# Nanobody design against a Listeria floridensis DUF1433 protein

The surface covered by the binder on the DUF1433 domain-containing protein from Listeria floridensis consists of several strands, their neighboring loops and a few helical residues. It mixes small aliphatic side chains with aromatic, polar and charged ones.

Target sequence: MKNQEKELIQEQKPRIEKFLNYNFNNIKSISLTNTYTNPTGVVHIEGYINDDKKLWIDAAVSGKNGVEVVNVTNYIDDHYVKPQYRYKFKNVTDIETEEKAKKKESSSTTTPKKRTFSSRYLR

Starting nanobody (VHH): QVQLVESGGGLVQAGGSLKVSCAASGRTFSFVDMAWFRQAPGKEREFVSGITWDGSTEYADSVKGRFTISRDNTKNTVSLQMDSLKPEDTAVYYCAARPVPLDDLREADLYMYWGQGTQVTVSS

Predicted starting complex, target first:
Amino acid sequence: MKNQEKELIQEQKPRIEKFLNYNFNNIKSISLTNTYTNPTGVVHIEGYINDDKKLWIDAAVSGKNGVEVVNVTNYIDDHYVKPQYRYKFKNVTDIETEEKAKKKESSSTTTPKKRTFSSRYLR
Amino acid sequence: QVQLVESGGGLVQAGGSLKVSCAASGRTFSFVDMAWFRQAPGKEREFVSGITWDGSTEYADSVKGRFTISRDNTKNTVSLQMDSLKPEDTAVYYCAARPVPLDDLREADLYMYWGQGTQVTVSS
């Protein structure tokens, strides 16, 4: 009965964690508790952060790859959001693309060349 | 939770006008982007128009200049005024909302809440 719910939650949890940790500060724990299907057929995963059920979250499984964004309480939005993302969050696919680009750059094995200090550098 | 209810659909002659509206109920959000998508039989759902939480608008090329999106935050509504309607505009029109400000208004996968749809039929 609930194996499909547990499987969906396990599958989507990394995406939910990625969204929350990228866009918000002070996410100490993430608990995902259940699913529901809304009247229009979209499956949602409910939960809360930081062991506080008043800090609820709600993630729609609406994307081709699953969760892209997580809805949070206004309290979370007002007090936990990273300032640079307050008016423009990153969705999970964009975060993954950024991470893959950084991983390619960090795979270099060559010894970094010494560089002169950039305080006097021009463009 | 959040419920979206569309209204104002119907049958209209080509060249006519129609206004569809979407009312949001339930929780209020600090930042809500809203959009209209449409789906004709046998076709994929497509973006029609969107409006950001701060009032910036976007339109699909096929409706630009004929459709106008607007919002009334005091009534928690978004509306789509559709002028110069064509038979190709015949579809079910869906209202969608997301309480998460993002760059891409066009991507349906980024909307968390959807209405049931309202039928718009444009006759020749």
């Amino acid at each position: 009965m609930k194996n499909q719910e547990k499987e969906l939650i396990q599958e989507q949890k990394p995406r939910i964690e990625k969204f929350l940790n990228y866009n918000f500060n002070n996410i100490k724990s993430i608990s995902l508790t259940n699913t529901y299907t809304n009247p229009t057929g979209v499956v949602h995963i409910e939960g809360y952060i930081n062991d506080d059920k008043k800090l609820w979250i709600d993630a729609a499984v609406s994307g081709k790859n699953g969760v892209e964004v997580v809805n949070v309480t206004n309290y979370i939005d007002d007090h936990y959001v990273k300032p640079q993302y307050r008016y423009k969050f990153k969705n999970v696919t964009d975060i993954e693309t950024e991470e893959k680009a950084k991983k390619k750059e960090s795979s270099s094995t060559t010894t970094p060349k010494k560089r002169t200090f950039s305080s006097r550098y021009l463009r | 939770q959040v419920q979206l209810v569309e209204s104002g659909g119907g049958l209209v002659q080509a060249g006519g006008s129609l206004k569809v509206s979407c009312a949001a109920s339930g929780r209020t959000f600090s930042f809500v982007d809203m959009a209209w998508f449409r789906q004709a039989p046998g076709k994929e759902r497509e973006f029609v128009s969107g409006i950001t939480w701060d009032g910036s608008t976007e339109y699909a090329d096929s409706v630009k200049g004929r459709f106008t999106i607007s919002r009334d935050n005091t009534k928690n509504t978004v509306s789509l005024q559709m002028d110069s309607l064509k038979p190709e505009d015949t579809a079910v029109y869906y209202c969608a909302a997301r309480p998460v400000p993002l760059d891409d208004l066009r991507e349906a996968d980024l909307y968390m809440y959807w209405g049931q749809g309202t039928q718009v039929t444009v006759s020749s």

All structures and outcomes here come from model predictions, and none from experiment. Numbering is sequential along each chain and follows no antibody scheme.

In the starting model, the binder's CDR3 lies across target strand residues H44, A59, A60 and N71 and reaches the loops carrying S62, V69 and Y87 to N91. CDR1 meets target W56, N71, N74, R86 and Y87, while CDR2 also rests on Y87. Each candidate changes the binder and is compared with the parent sequence, the best design up to that point.

## 1. F31K and P101L

Binder F31 in CDR1 rests against target R86 and Y87. P101 in CDR3 also touches Y87 and shares a backbone hydrogen bond with target F89. Together, the changes are predicted to be strongly advantageous, and both enter the parent sequence.

The pose shifts. K31 keeps the Y87 contact, L101 settles against target V69 and F89, and binder V100 takes up backbone pairing with F89. Leucine plausibly covers this hydrophobic patch better than proline, although this candidate cannot divide the credit between the changes.

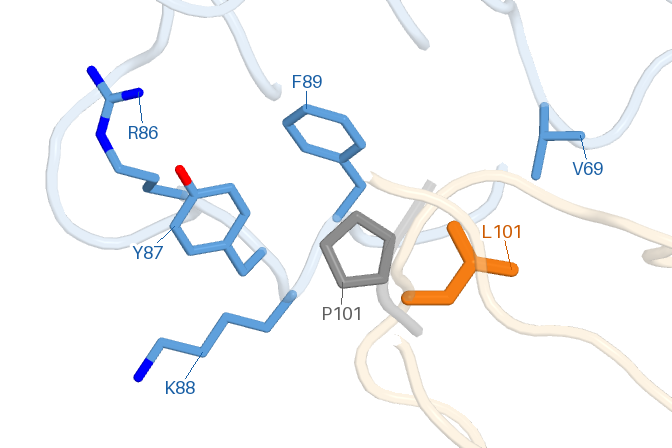
P101L near target V69, R86, Y87, K88 and F89, with the old side chain gray, the new one orange and target residues blue. In every panel, a dashed line is a polar contact in that particular model; the text follows the consensus of the predictions, so the two can differ.

## 2. M112I and Y113E

In CDR3, M112 lies among target H44, D58, A59, A60, V69 and N71, with its backbone hydrogen-bonded to H44. Binder Y113 leans on H44 and N71 and hydrogen-bonds to D58 and N71. The pair is predicted to be severely damaging and is dropped.

I112 reaches only A60, V69 and N71, while E113 bonds to target N38 and H44. Branched isoleucine may fit the site poorly, and glutamate gives up aromatic packing while adding negative charge near D58. Either change could be responsible.

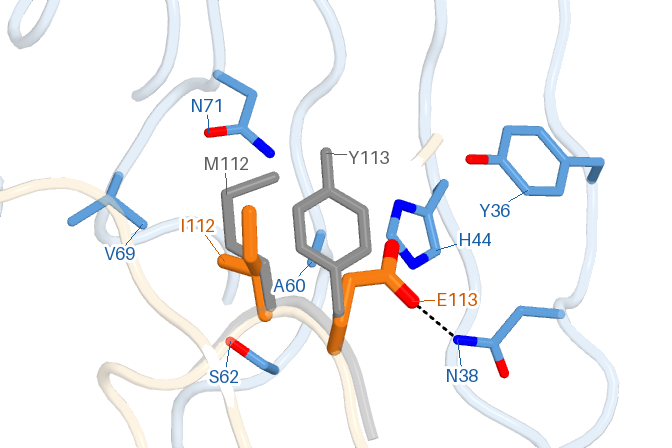
M112I and Y113E with target N38, H44, A60, V69 and N71.

## 3. P99L

Binder P99 in CDR3 contacts target V69. Leucine here is predicted to be highly damaging, so proline stays.

L99 touches target N71 and F89, but binder L102 loses its backbone hydrogen bond to F89, and M112 no longer packs against target H44 and D58. Replacing the compact, rigid proline probably disturbs how the rest of CDR3 sits.

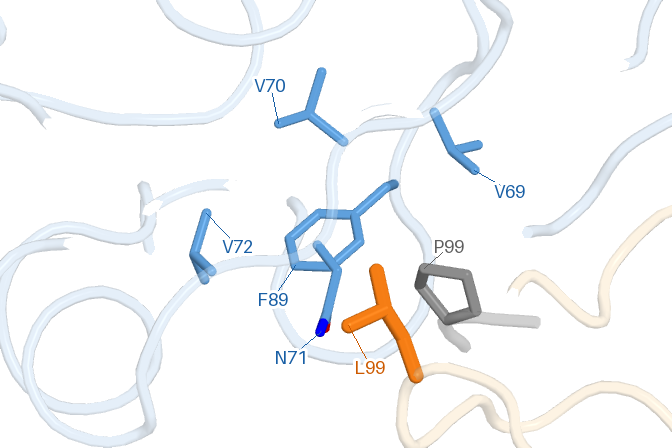
P99L beside target V69, V70, N71, V72 and F89.

## 4. D109A

D109 in CDR3 sits against target S62 and G63, with a hydrogen bond from its backbone to S62. The change is predicted to be tolerated, with no clear difference, and the parent sequence stands.

A109 loses the packing but keeps the hydrogen bond, which needs no particular side chain. The carboxylate seems to contribute little.

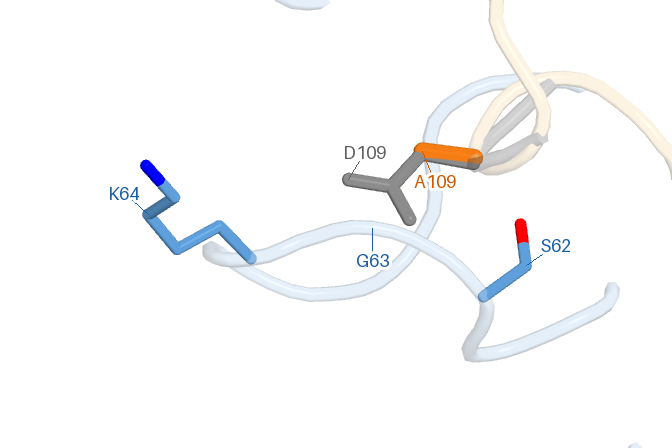
D109A next to target S62, G63 and K64.

## 5. Y111R

Binder Y111 in CDR3 only grazes target S62. Arginine is predicted to be very damaging and is not kept.

The model cannot place this candidate reliably, so no new contacts can be read. Tyrosine's slight target contact does not explain the loss. Its ring may instead support the shape of CDR3.

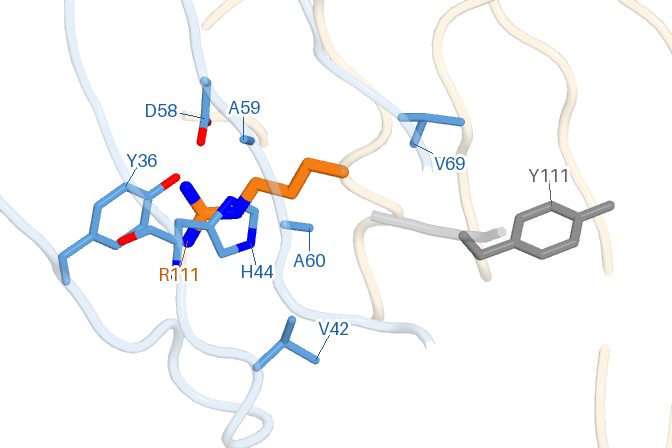
Y111R laid onto the parent sequence's pose, with target Y36, V42, H44, D58, A60 and V69.

## 6. R27P

R27 in CDR1 lies against target W56. Proline is predicted to be tolerated, leaving the design about level, and is not carried forward.

P27 also touches W56. The hydrocarbon portion of either side chain can presumably cover the indole ring, with little need for a charge.

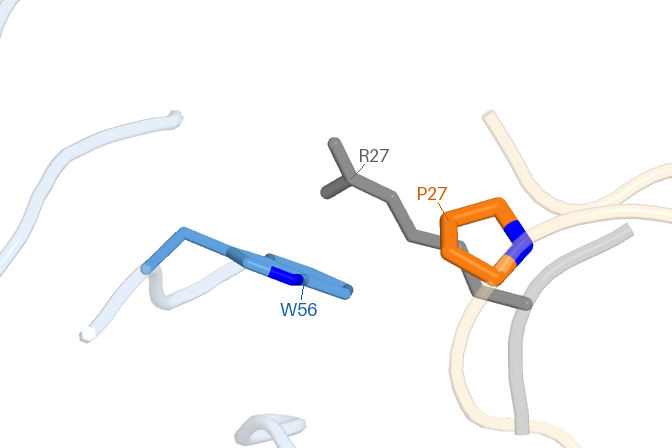
R27P alongside target W56.

## 7. M112F

This change affects only binder M112, which spans target H44, D58 to A60, V69 and N71. The prediction is that it is severely damaging, and methionine remains.

No dependable binding pose emerges. A rigid phenyl ring may be unable to follow a surface that suits a slim, flexible methionine.

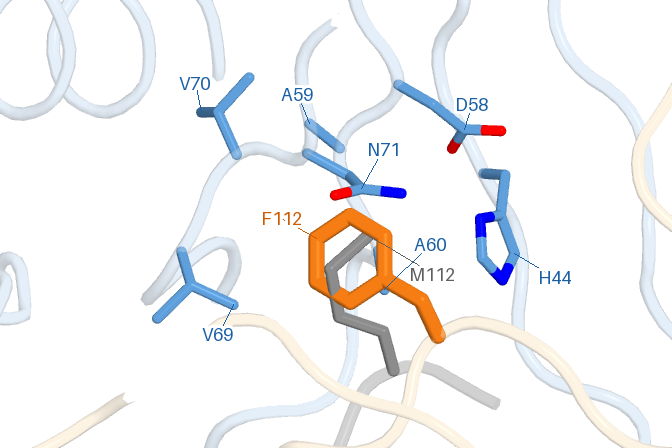
M112F among target H44, D58, A59, A60, V69 and N71.

## 8. L101Q

Binder L101 covers target V69 and F89. A glutamine in its place is predicted to be strongly damaging, and the parent sequence keeps leucine.

Q101 merely brushes target Y87, K88 and F89. Binder L102 loses its backbone bond to F89 and M112 its contact with target D58, though D109 gains a bond to the backbone of target K64. Since glutamine is similar to leucine in size, its polarity is the likely mismatch with this hydrophobic patch.

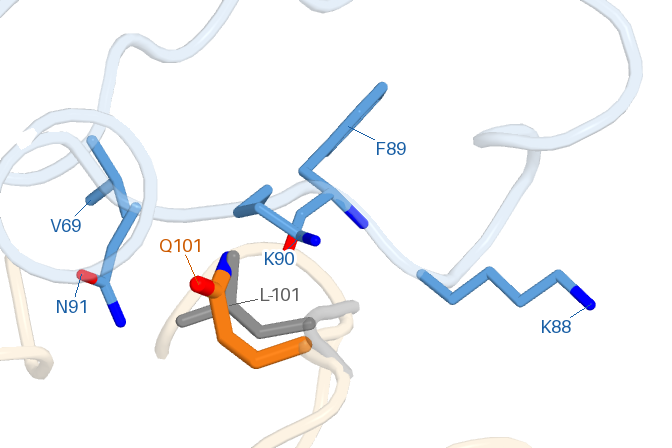
L101Q with target V69, K88, F89, K90 and N91.

## 9. P99F

Phenylalanine replaces binder P99, which rests on target V69. This candidate is predicted to be highly damaging and is set aside.

F99 reaches target V72 and F89, the pose moves, and binder M112 loses its packing against target H44. As with leucine, a larger residue seems to gain local contacts at the expense of the loop's overall fit.

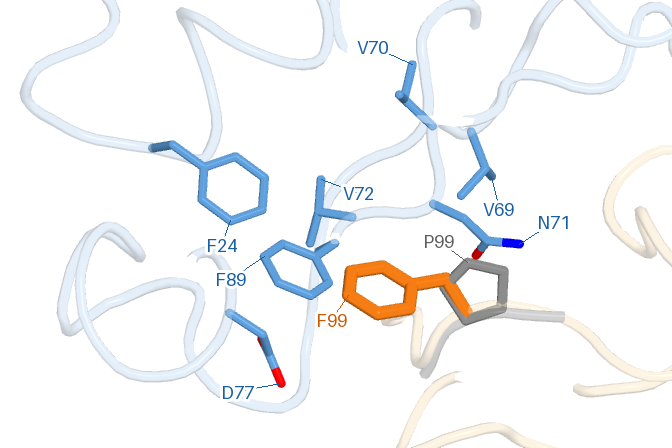
P99F near target F24, V69, N71, V72, D77 and F89.

## 10. M112Y

Tyrosine takes the place of binder M112, over target H44, D58 to A60, V69 and N71. The effect is predicted to be very damaging, so the parent sequence is unchanged.

Y112 keeps the backbone bond to H44, touches V69 and N71, and hydrogen-bonds to N71. Binder S30 also gains contacts with target N74 and D77. However, packing against H44 and D58 to A60 disappears, suggesting that added polar contacts cannot replace methionine's close fit.

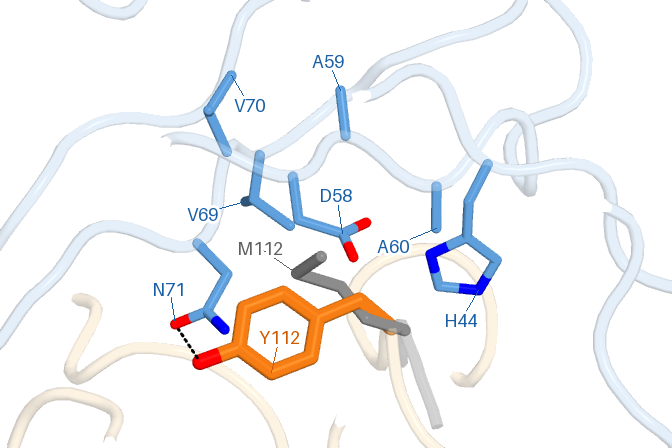
M112Y among target H44, D58, A59, A60, V69 and N71.

## 11. E107D

E107 in CDR3 has no persistent contact with the target. Shortening it to aspartate is predicted to be advantageous, and this candidate becomes the parent sequence.

D107 has the same charge and likewise lacks a steady partner on the target, so contacts do not explain the gain. An effect on loop conformation is one possibility.

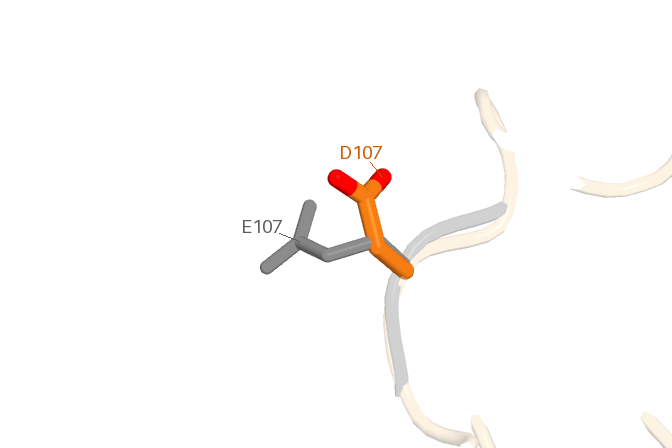
E107D, with no target residue close enough to be drawn.

## 12. V100R

V100 in CDR3 touches target Y87 and pairs backbone to backbone with F89. Arginine is predicted to be advantageous and joins the parent sequence.

R100 preserves both interactions and adds a salt bridge to target D77, a hydrogen bond to the R86 backbone and packing against F89. Binder W53 gains a bond to the Y87 backbone, while L102 loses contact with target Y121. Arginine probably suits the site because its long stem can lie along aromatic rings while its charged tip reaches an acid.

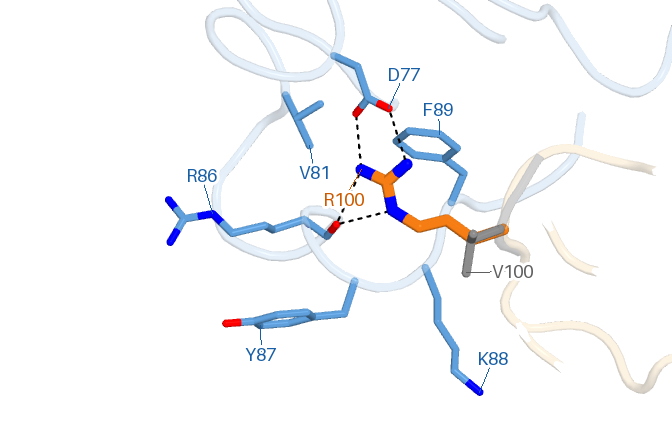
V100R with target D77, V81, R86, Y87, K88 and F89.

## 13. K31F

Binder K31 now forms a salt bridge with target D78. Restoring the original phenylalanine is predicted to be tolerated, with essentially no net effect, and lysine is retained.

F31 returns to target Y87, while binder P99 and R100 pick up contacts with target N71 and K88, respectively. The two arrangements appear comparable. This points to P101L as the main source of the first candidate's gain, although the surrounding sequence has since changed.

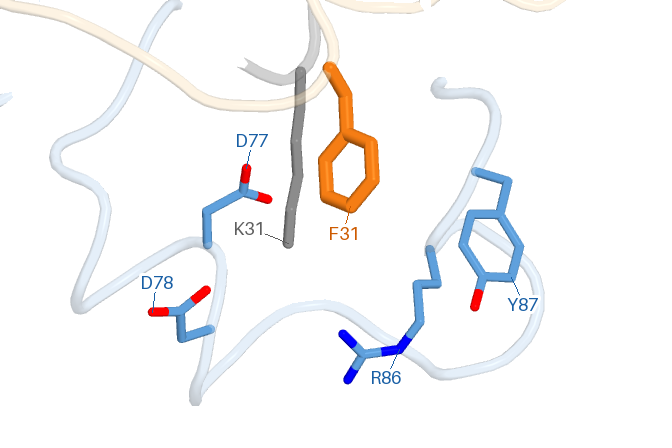
K31F near target D77, D78, R86 and Y87.

## 14. P99Y and L101F

Binder P99 and L101 both lie against target V69 and F89 at this stage. Making both aromatic is predicted to be severely damaging, and neither change is kept.

Y99 touches and hydrogen-bonds to target N71, and F101 contacts F19, V69 and F89. Salt bridges appear from binder K31 to target D77 and from binder D103 to target K88. Yet R100 and L102 both lose their backbone bonds to F89, and D103 loses its bond to target N91. The extra bulk may pry the backbones apart. Earlier results make position 99 the suspect, but L101F is not tested alone.

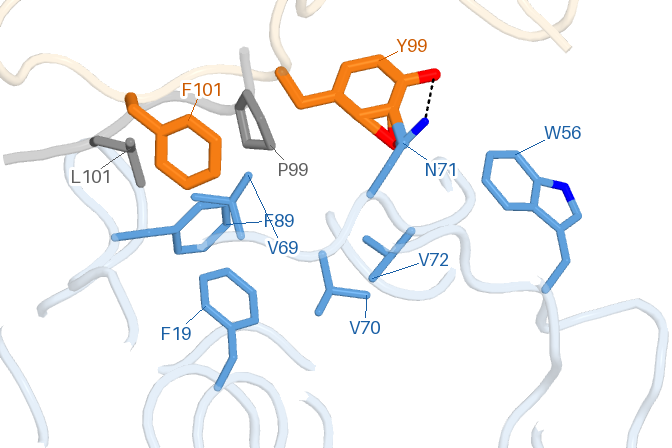
P99Y and L101F with target F19, W56, V69, N71 and F89.

## 15. D109L

Binder D109 touches target G63 and bonds to S62 through its backbone. Leucine is predicted to be tolerated, neither helping nor hurting appreciably, so aspartate stays.

L109 keeps that bond and rests against target S62 and K64. Aspartate, alanine and leucine all fare similarly, suggesting that this position works mainly through its backbone.

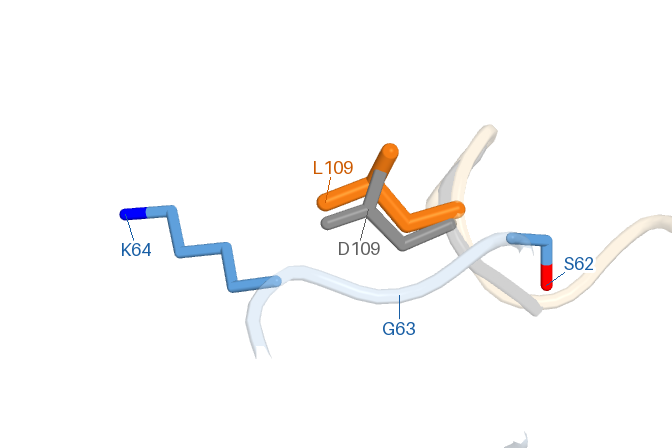
D109L next to target S62, G63 and K64.

## Final design

The best design is candidate 12, carrying F31K, V100R, P101L and E107D. Together these changes are predicted to be strongly advantageous over the start, and the interface is modelled with confidence.

Final sequence: QVQLVESGGGLVQAGGSLKVSCAASGRTFSKVDMAWFRQAPGKEREFVSGITWDGSTEYADSVKGRFTISRDNTKNTVSLQMDSLKPEDTAVYYCAARPRLLDDLRDADLYMYWGQGTQVTVSS

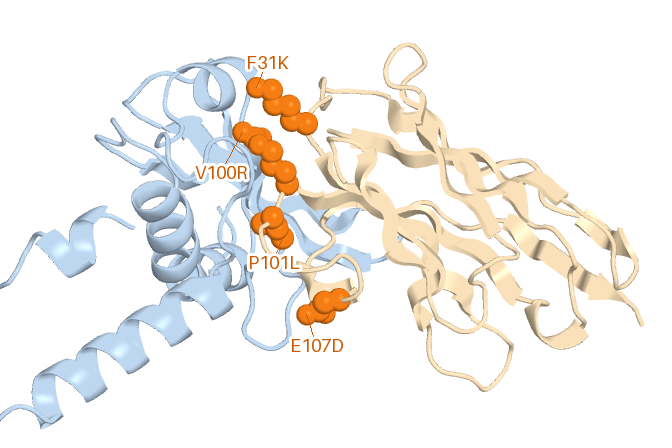
The whole final complex, with the target pale blue, the binder pale orange and side chains that differ from the start as orange spheres.

## What this target wants from a binder

The predictions favor a CDR3 anchored in two places. Around target V69 and F89, they favor compact proline at binder position 99, arginine at 100 reaching target D77, and hydrophobic leucine at 101, with the backbones of R100 and L102 bonded to F89. On the target's strands, they favor flexible methionine at binder position 112. Neighboring Y113 bonds to target D58 and N71, though its own contribution is not isolated.

Binder Y111 and D107 are also preferred over the alternatives tried, despite little or no target contact. Positions 27, 31 and 109 accept quite different side chains.

The predictions argue against bulky residues at 99, a polar side chain such as glutamine at 101, arginine at 111 and aromatic rings at 112. New side-chain contacts do not appear to compensate for losing the backbone pairing with target F89 or the close fit of binder M112.